Nanobody design against a carboxymuconolactone decarboxylase family protein

The surface this nanobody covers is mostly helical. It runs from the target's N-terminal segment, across a central helix where small nonpolar side chains sit among charged ones, to the helix near the C-terminus. The target is a carboxymuconolactone decarboxylase family protein, or possibly one domain of it. All structures and binding effects described here are model predictions, and none is an experimental finding.

Target sequence: MSKPIPQSAQRDRVRKTVPALVAYTEGVVYSDLWEREDLSKRDRSLVTVTALAATYRPEQLAVHIGRALDNGVTREEIAGAITHLAFYAGWPAAMSAAQVLTEVLEKRDS

Starting nanobody: QVQLQESGGGLVQAGGSLRLSCAASGRTDVNIRSGWYRQAPGKERELVATIDLLGRTDYADSVRGRFTIARDNAKNTVYLQMNSLNPEDTAVYYCNAEFLYEGDFLPDEYWGQGTQVTVSS

Residues are numbered sequentially along each chain, without an antibody numbering scheme. At the outset, the binder's CDR1 and CDR2 lie mainly against the target's central and C-terminal helices, and framework Arg71 forms a salt bridge with target Glu103. CDR3 reaches from the central helix to the N-terminal segment. Every swap is made in the binder, and each mutant is compared with the parent sequence, meaning the best design so far.

Mutant 1. The swaps are Leu100 to Phe and Leu106 to Ile, both in CDR3. Leu100 rests against target Glu59, Gln60 and Val63, and Leu106 against Gln10 and Val14. From what the model says, the pair likely diminishes binding. The new side chains keep the same partners and binder Asp104 gains a hydrogen bond to target Tyr30, but binder Glu102 loses its salt bridge with Arg67. The altered shapes may nudge the loop out of place, though neither swap can be singled out.

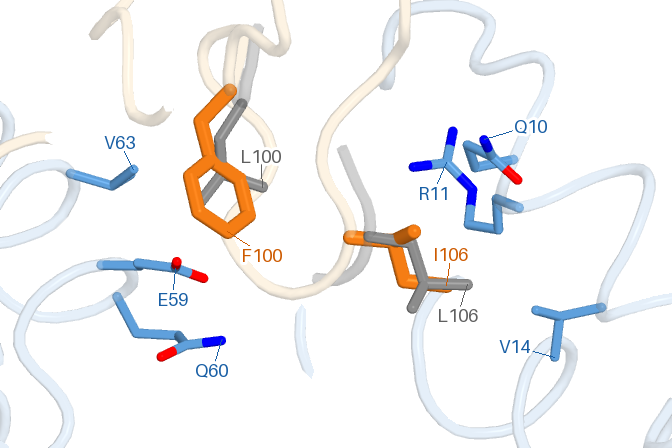
Leu100 to Phe and Leu106 to Ile near target Gln10, Val14, Glu59, Gln60 and Val63, with old side chains in gray, new ones in orange and target residues in blue. In every panel, a dashed line is a polar contact in that particular model; the text counts only contacts that most of the models share.

Mutant 2. Arg27 to Tyr changes a CDR1 residue that lies against target Lys3 and Pro6 and hydrogen-bonds to the backbone of Pro4. The binder bearing this swap is predicted to engage the target less tightly than the parent sequence does. The tyrosine finds no lasting contact, and binder Thr28 loses its backbone hydrogen bond to target Lys107. Arginine's reach and hydrogen bonding seem to outweigh the cost of its positive charge near Lys3.

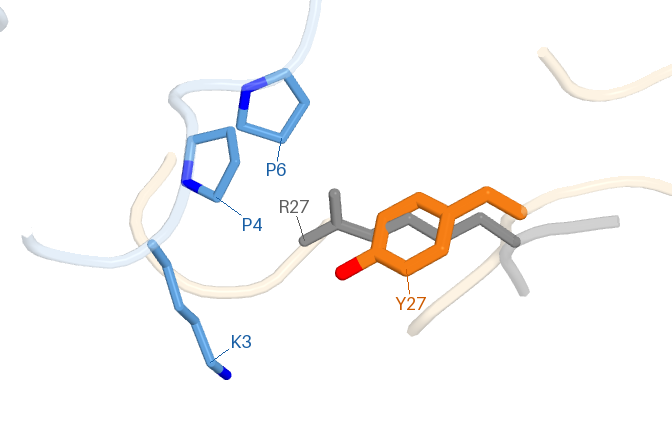
Arg27 to Tyr beside target Lys3, Pro4 and Pro6.

Mutant 3. Val30 to Ala in CDR1 comes with Leu53 to Asn in CDR2. Both original residues touch target Ala62, and Val30 also touches Val63. It would seem that these swaps leave predicted affinity far lower. The model cannot place the binder with confidence. One swap shrinks a nonpolar side chain and the other introduces a polar one, so together they plausibly uncover the central helix's hydrophobic patch.

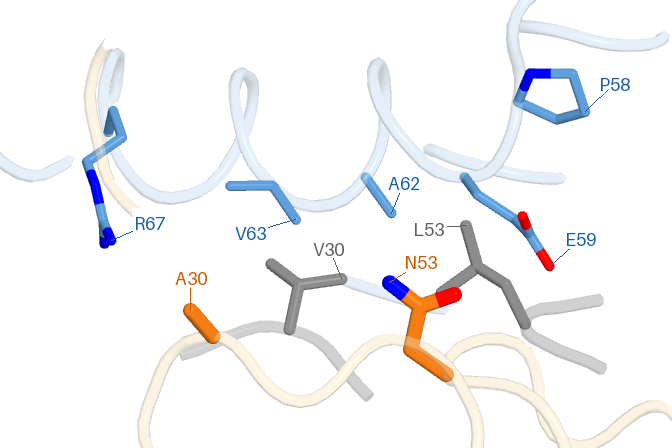
Val30 to Ala and Leu53 to Asn near target Glu59, Ala62 and Val63.

Mutant 4. The CDR3 swaps are Asp104 to Asn and Phe105 to Tyr. Asp104 has a salt bridge with target Arg11 and a backbone hydrogen bond to Gln60, while Phe105 lies against Thr25 and Val29. Given both swaps, the binder is expected to bind the target better. Asn104 hydrogen-bonds to Arg11 and keeps the Gln60 bond, and Tyr105 touches Thr25 and Gln60. Binder Gly103 gains a backbone bond to target Tyr30, while binder Asp108 loses its bonds to the Ala9 and Gln10 backbone. Neutral polar groups may suit this region, since an amide is cheaper to bury than a carboxylate, but the credit belongs to the pair. This mutant becomes the parent sequence.

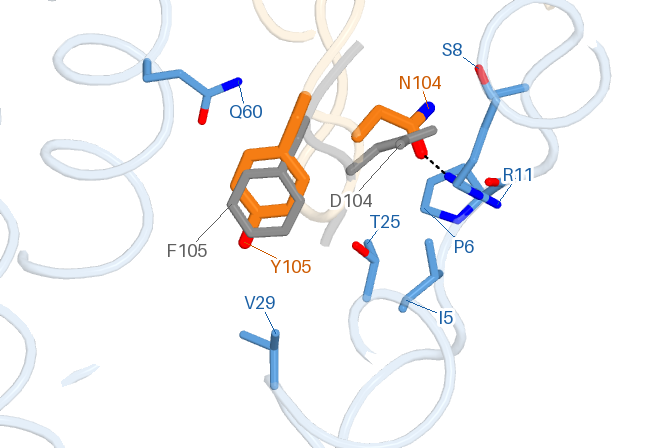
Asp104 to Asn and Phe105 to Tyr among target Arg11, Thr25, Val29 and Gln60.

Mutant 5. Leu100 to Ile alters the CDR3 residue that spans target Glu59, Gln60 and Val63. What this swap produces, in the model, is much weaker binding. Isoleucine reaches only Val63, and binder Leu54 loses target Val100, although binder Asp108 recovers its bond to the Ala9 backbone. Isoleucine is as large as leucine and similarly hydrophobic but branches closer to the backbone, so this site probably selects for shape.

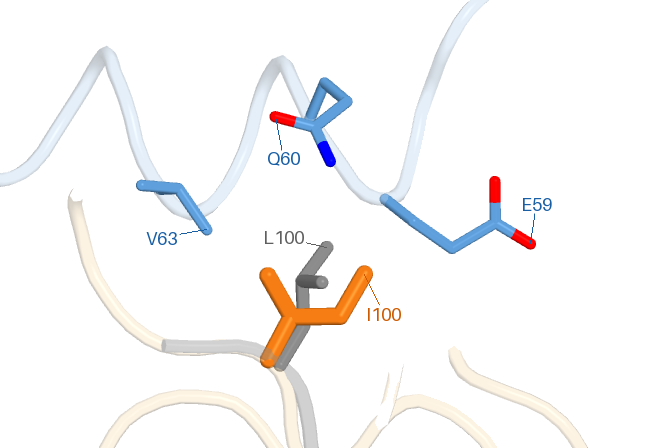
Leu100 to Ile against target Glu59, Gln60 and Val63.

Mutant 6. Asp29 to Ser changes a CDR1 residue whose backbone hydrogen-bonds to target Lys107. This variant is predicted to bind less tightly than the parent sequence. Serine keeps that bond, but the backbone bonds from binder Thr28 to Lys107 and from binder Gly103 to Tyr30 disappear. The aspartate may help shape CDR1 or attract the lysine from a distance; its direct contact does not explain the result.

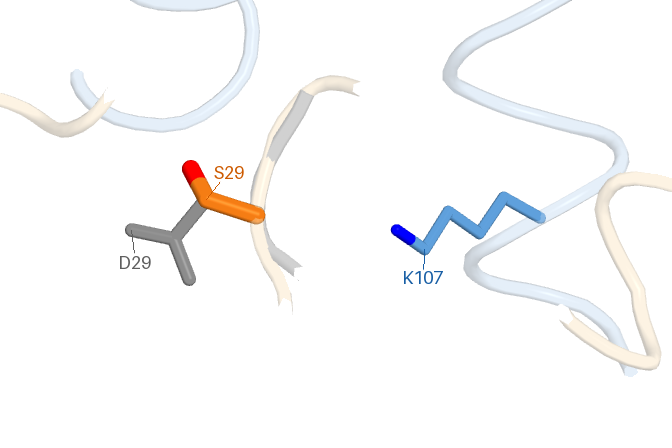
Asp29 to Ser beside target Lys107.

Mutant 7. Leu53 to Glu is combined with Tyr105 to Phe. In the parent sequence, Leu53 touches target Glu59 and Ala62, and Tyr105 touches Thr25 and Gln60. From what the model says, the combination likely diminishes binding sharply. No reliable binding arrangement emerges. A carboxylate beside Glu59 could be repelled and would cover Ala62 poorly, although the lost tyrosine hydroxyl may also matter.

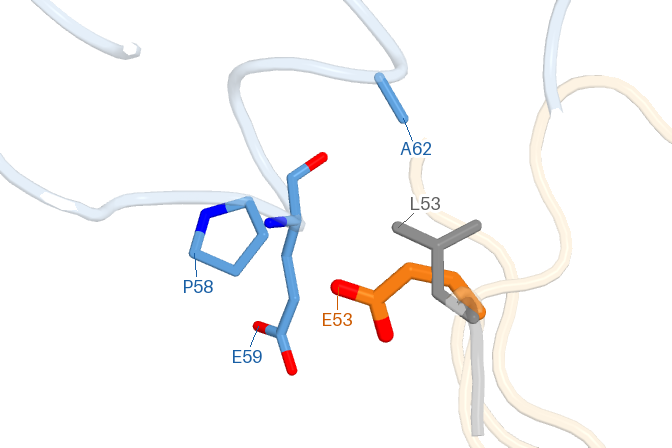
Leu53 to Glu near target Pro58, Glu59 and Ala62.

Mutant 8. The swaps are Asp29 to Gln and Leu100 to Glu. Asp29 bonds through its backbone to target Lys107, and Leu100 covers Glu59, Gln60 and Val63. The binder bearing both is predicted to engage the target far less tightly than the parent sequence does. Its position on the target becomes uncertain. Putting a negative charge between Glu59 and nonpolar Val63 is a plausible cause, but the swap at position 29 may contribute.

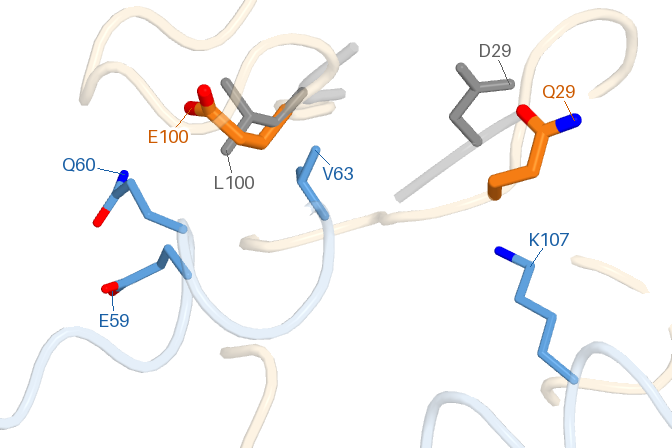
Asp29 to Gln and Leu100 to Glu with target Lys107, Glu59, Gln60 and Val63.

Mutant 9. Leu106 to Trp replaces the CDR3 side chain lying against target Gln10 and Val14. It would seem that this swap leaves predicted affinity higher. Trp106 rests against Gln10 and adds a backbone hydrogen bond to it. Farther away, binder Leu53 gains target Glu103, and binder Leu54 trades Val100 for Pro58 and Ser96. Binder Tyr101 loses Pro6, and Gly103 loses Tyr30. The broad indole ring may seat CDR3 better against the N-terminal helix, with the rest of the interface adjusting around it. This mutant becomes the parent sequence, carrying Asn104 and Tyr105 forward.

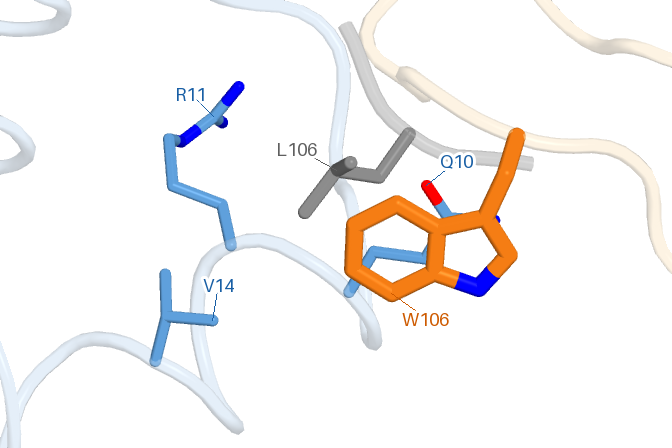
Leu106 to Trp beside target Gln10, Arg11 and Val14.

Mutant 10. Asn104 to Tyr is paired with Tyr105 to Leu. Asn104 now hydrogen-bonds to target Ser8, touches Gln10 and keeps its backbone bond to Gln60, while the Tyr105 backbone bonds to Gln10. Given these swaps, the binder is expected to bind much worse. Leu105 keeps its backbone bond and gains contact with Gln10, Arg11 and Val14, but both Tyr104 and binder Gly103 lose the bonds to Ser8. Binder Leu54 and Asn73 also let go of target Ser96 and Glu106, respectively. The added nonpolar contact apparently cannot make up for these losses.

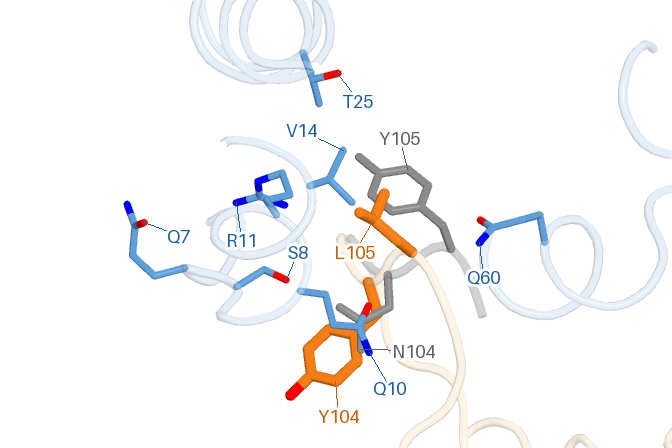
Asn104 to Tyr and Tyr105 to Leu among target Ser8, Gln10, Arg11, Val14 and Gln60.

Mutant 11. The swaps are Asn31 to Gln in CDR1 and Glu102 to Gln in CDR3. Asn31 only grazes target Lys107, whereas Glu102 touches Pro6 and Val63 and forms a salt bridge with Arg67. What the pair produces is much weaker predicted binding. Gln31 gains a hydrogen bond to Lys107, and Gln102 holds Arg67 through a hydrogen bond in place of the salt bridge while losing Pro6. Giving up the charge pair is the likeliest cost, though it is not tested alone.

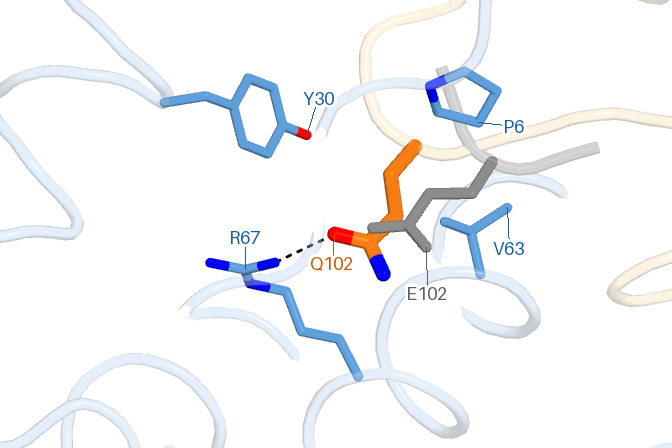
Glu102 to Gln near target Pro6, Val63 and Arg67.

Mutant 12. Leu53 to Phe comes with Trp106 to Leu. Leu53 now sits against target Pro58 and Glu103, and Trp106 lies along Gln10 and bonds to it through the backbone. This variant is predicted to bind less tightly than the parent sequence. The binder shifts on the target, with Phe53 touching Pro58, Glu59, Ala62 and Val100. Leu106 still touches Gln10 but lacks the backbone bond. Binder Leu54 loses Pro58 and Ser96, and Thr28 loses Lys107. Either swap could drive the shift, and the contacts that CDR3 regains with Pro6, Arg11 and Thr25 evidently do not compensate.

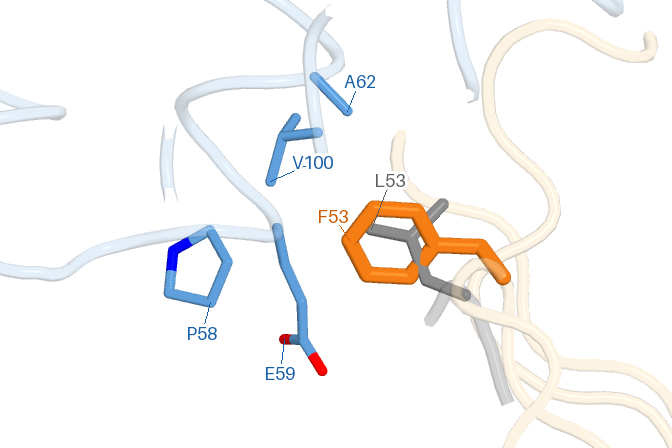
Leu53 to Phe near target Pro58, Glu59, Ala62 and Val100, with the old binder laid onto the new pose.

Mutant 13. Leu53 to Phe is made alone, at the CDR2 position touching target Pro58 and Glu103. From what the model says, it likely diminishes binding. The ring again reaches Pro58, Glu59, Ala62 and Val100. Again binder Leu54 leaves Pro58 and Ser96, this time gaining Val100, and Thr28 loses its bond to Lys107. Those losses therefore occur even with Trp106 in place, suggesting that the larger ring gains its contacts by displacing its neighbors.

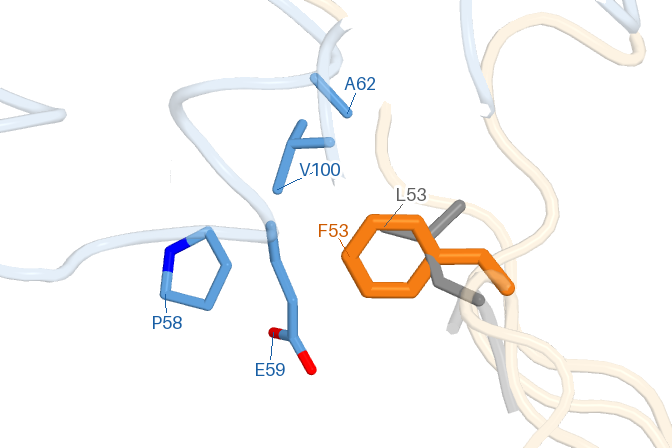
Leu53 to Phe alone near target Pro58, Glu59, Ala62 and Val100, with the old binder laid onto the new pose.

Mutant 14. The CDR3 swaps are Asn104 to Thr and Pro107 to Tyr. Asn104 engages target Ser8, Gln10 and Gln60, while Pro107 only brushes Gln10 and Glu59. The binder bearing both is predicted to engage the target far less tightly than the parent sequence does. The model settles on no dependable complex. Threonine may fall short of Ser8, and replacing proline removes a backbone constraint that could be holding the loop in shape.

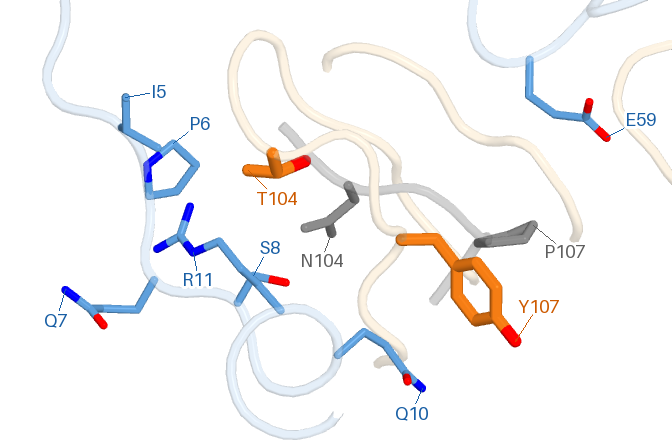
Asn104 to Thr and Pro107 to Tyr near target Ser8, Gln10, Arg11 and Glu59.

Mutant 15. Leu53 to Ser is combined with Gly103 to Tyr. Leu53 touches target Pro58 and Glu103, and the backbone of binder Gly103 hydrogen-bonds to Ser8. It would seem that these swaps leave predicted affinity far lower. The binder again cannot be placed reliably. Serine gives up nonpolar surface, and tyrosine adds bulk where the loop may need glycine's flexibility and close approach. Either could be responsible.

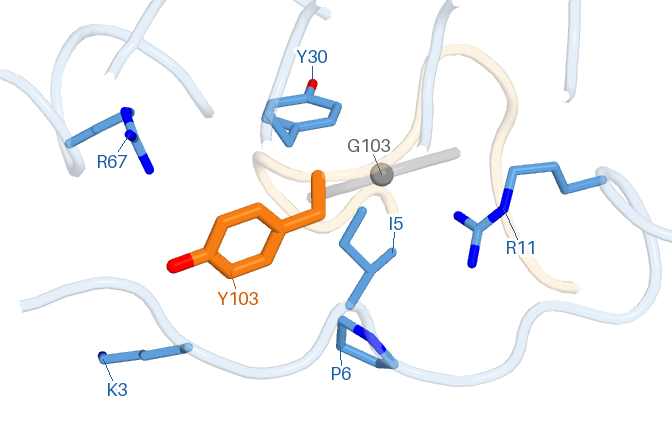
Gly103 to Tyr near target Pro6, Arg11, Tyr30 and Arg67.

Mutant 16. Tyr105 to Ser changes a CDR3 residue whose main contact is a backbone hydrogen bond to target Gln10. Given this swap, the binder is expected to bind much worse. Serine loses that bond and merely skims Gln60. Binder Arg27 and Tyr101 pick up target Pro6, but in CDR2, Leu53 loses Pro58 and Glu103, and Leu54 loses Pro58. The ring may brace CDR3 and thereby position the whole binder, a role its direct contacts do not reveal.

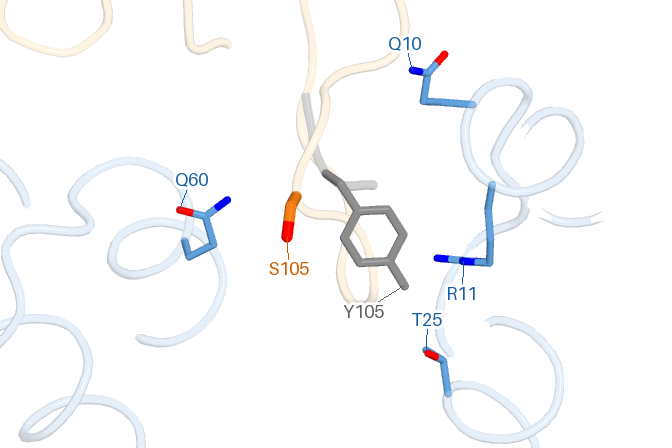
Tyr105 to Ser among target Gln10, Arg11, Thr25 and Gln60.

Mutant 17. The swaps are Leu54 to Arg in CDR2 and Asp108 to Thr in CDR3. Leu54 nestles against target Pro58, Ser96 and Gln99, while Asp108 makes only slight contact with Gln10. What the pair produces, in the model, is much weaker binding. No trustworthy placement is found. A long, charged arginine probably fits poorly in the uncharged niche that leucine fills, although an effect of Thr108 cannot be excluded.

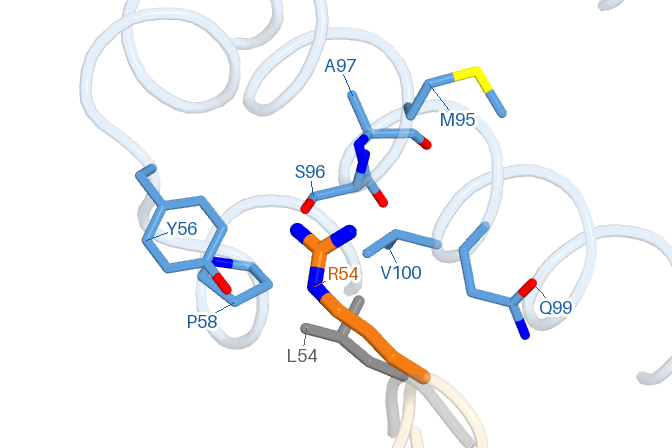
Leu54 to Arg near target Pro58, Ser96, Gln99 and Val100, with the variant laid onto the earlier design's pose.

The best design overall is mutant 9, which differs from the start by Asp104 to Asn, Phe105 to Tyr and Leu106 to Trp. It is predicted to bind far better than the starting nanobody, and its interface is modelled with confidence.

Final nanobody: QVQLQESGGGLVQAGGSLRLSCAASGRTDVNIRSGWYRQAPGKERELVATIDLLGRTDYADSVRGRFTIARDNAKNTVYLQMNSLNPEDTAVYYCNAEFLYEGNYWPDEYWGQGTQVTVSS

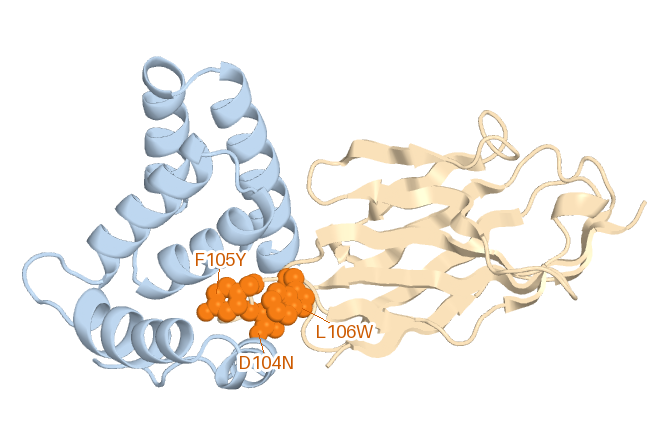
The whole final complex, with the target in pale blue, the binder in pale orange and the side chains that differ from the start as orange spheres.

Against the target's central helix, from Pro58 to Val63, the predictions favor medium-sized aliphatic side chains: binder Val30, Ile32, Leu53, Leu54 and Leu100. Shape matters here, since Ile100 and Phe53 each weaken predicted binding alone. Every mutant placing a polar or charged residue at 53, 54 or 100 fares far worse, though each carries a second swap.

Around that core, the predictions favor an acid at binder position 102 facing target Arg67, and keeping Asp29 near Lys107. Arg27 is preferred to tyrosine, at least in the starting design. Framework Arg71, Asn73 and Asn76 supply polar contacts to target Glu103, Glu106 and Lys107, but no swap tests them.

At target Ser8 and Gln10, the predictions favor a CDR3 presented for hydrogen bonding, largely through its backbone, with glycine at 103, asparagine at 104, tyrosine at 105 and tryptophan at 106. The evidence is most direct for the tryptophan and against shrinking the tyrosine to serine. Paired swaps also counsel against adding bulk at 103 or 104 or replacing Pro107. Above all, the predictions discourage extra contacts at one position that come at the expense of its neighbors' hold on the target.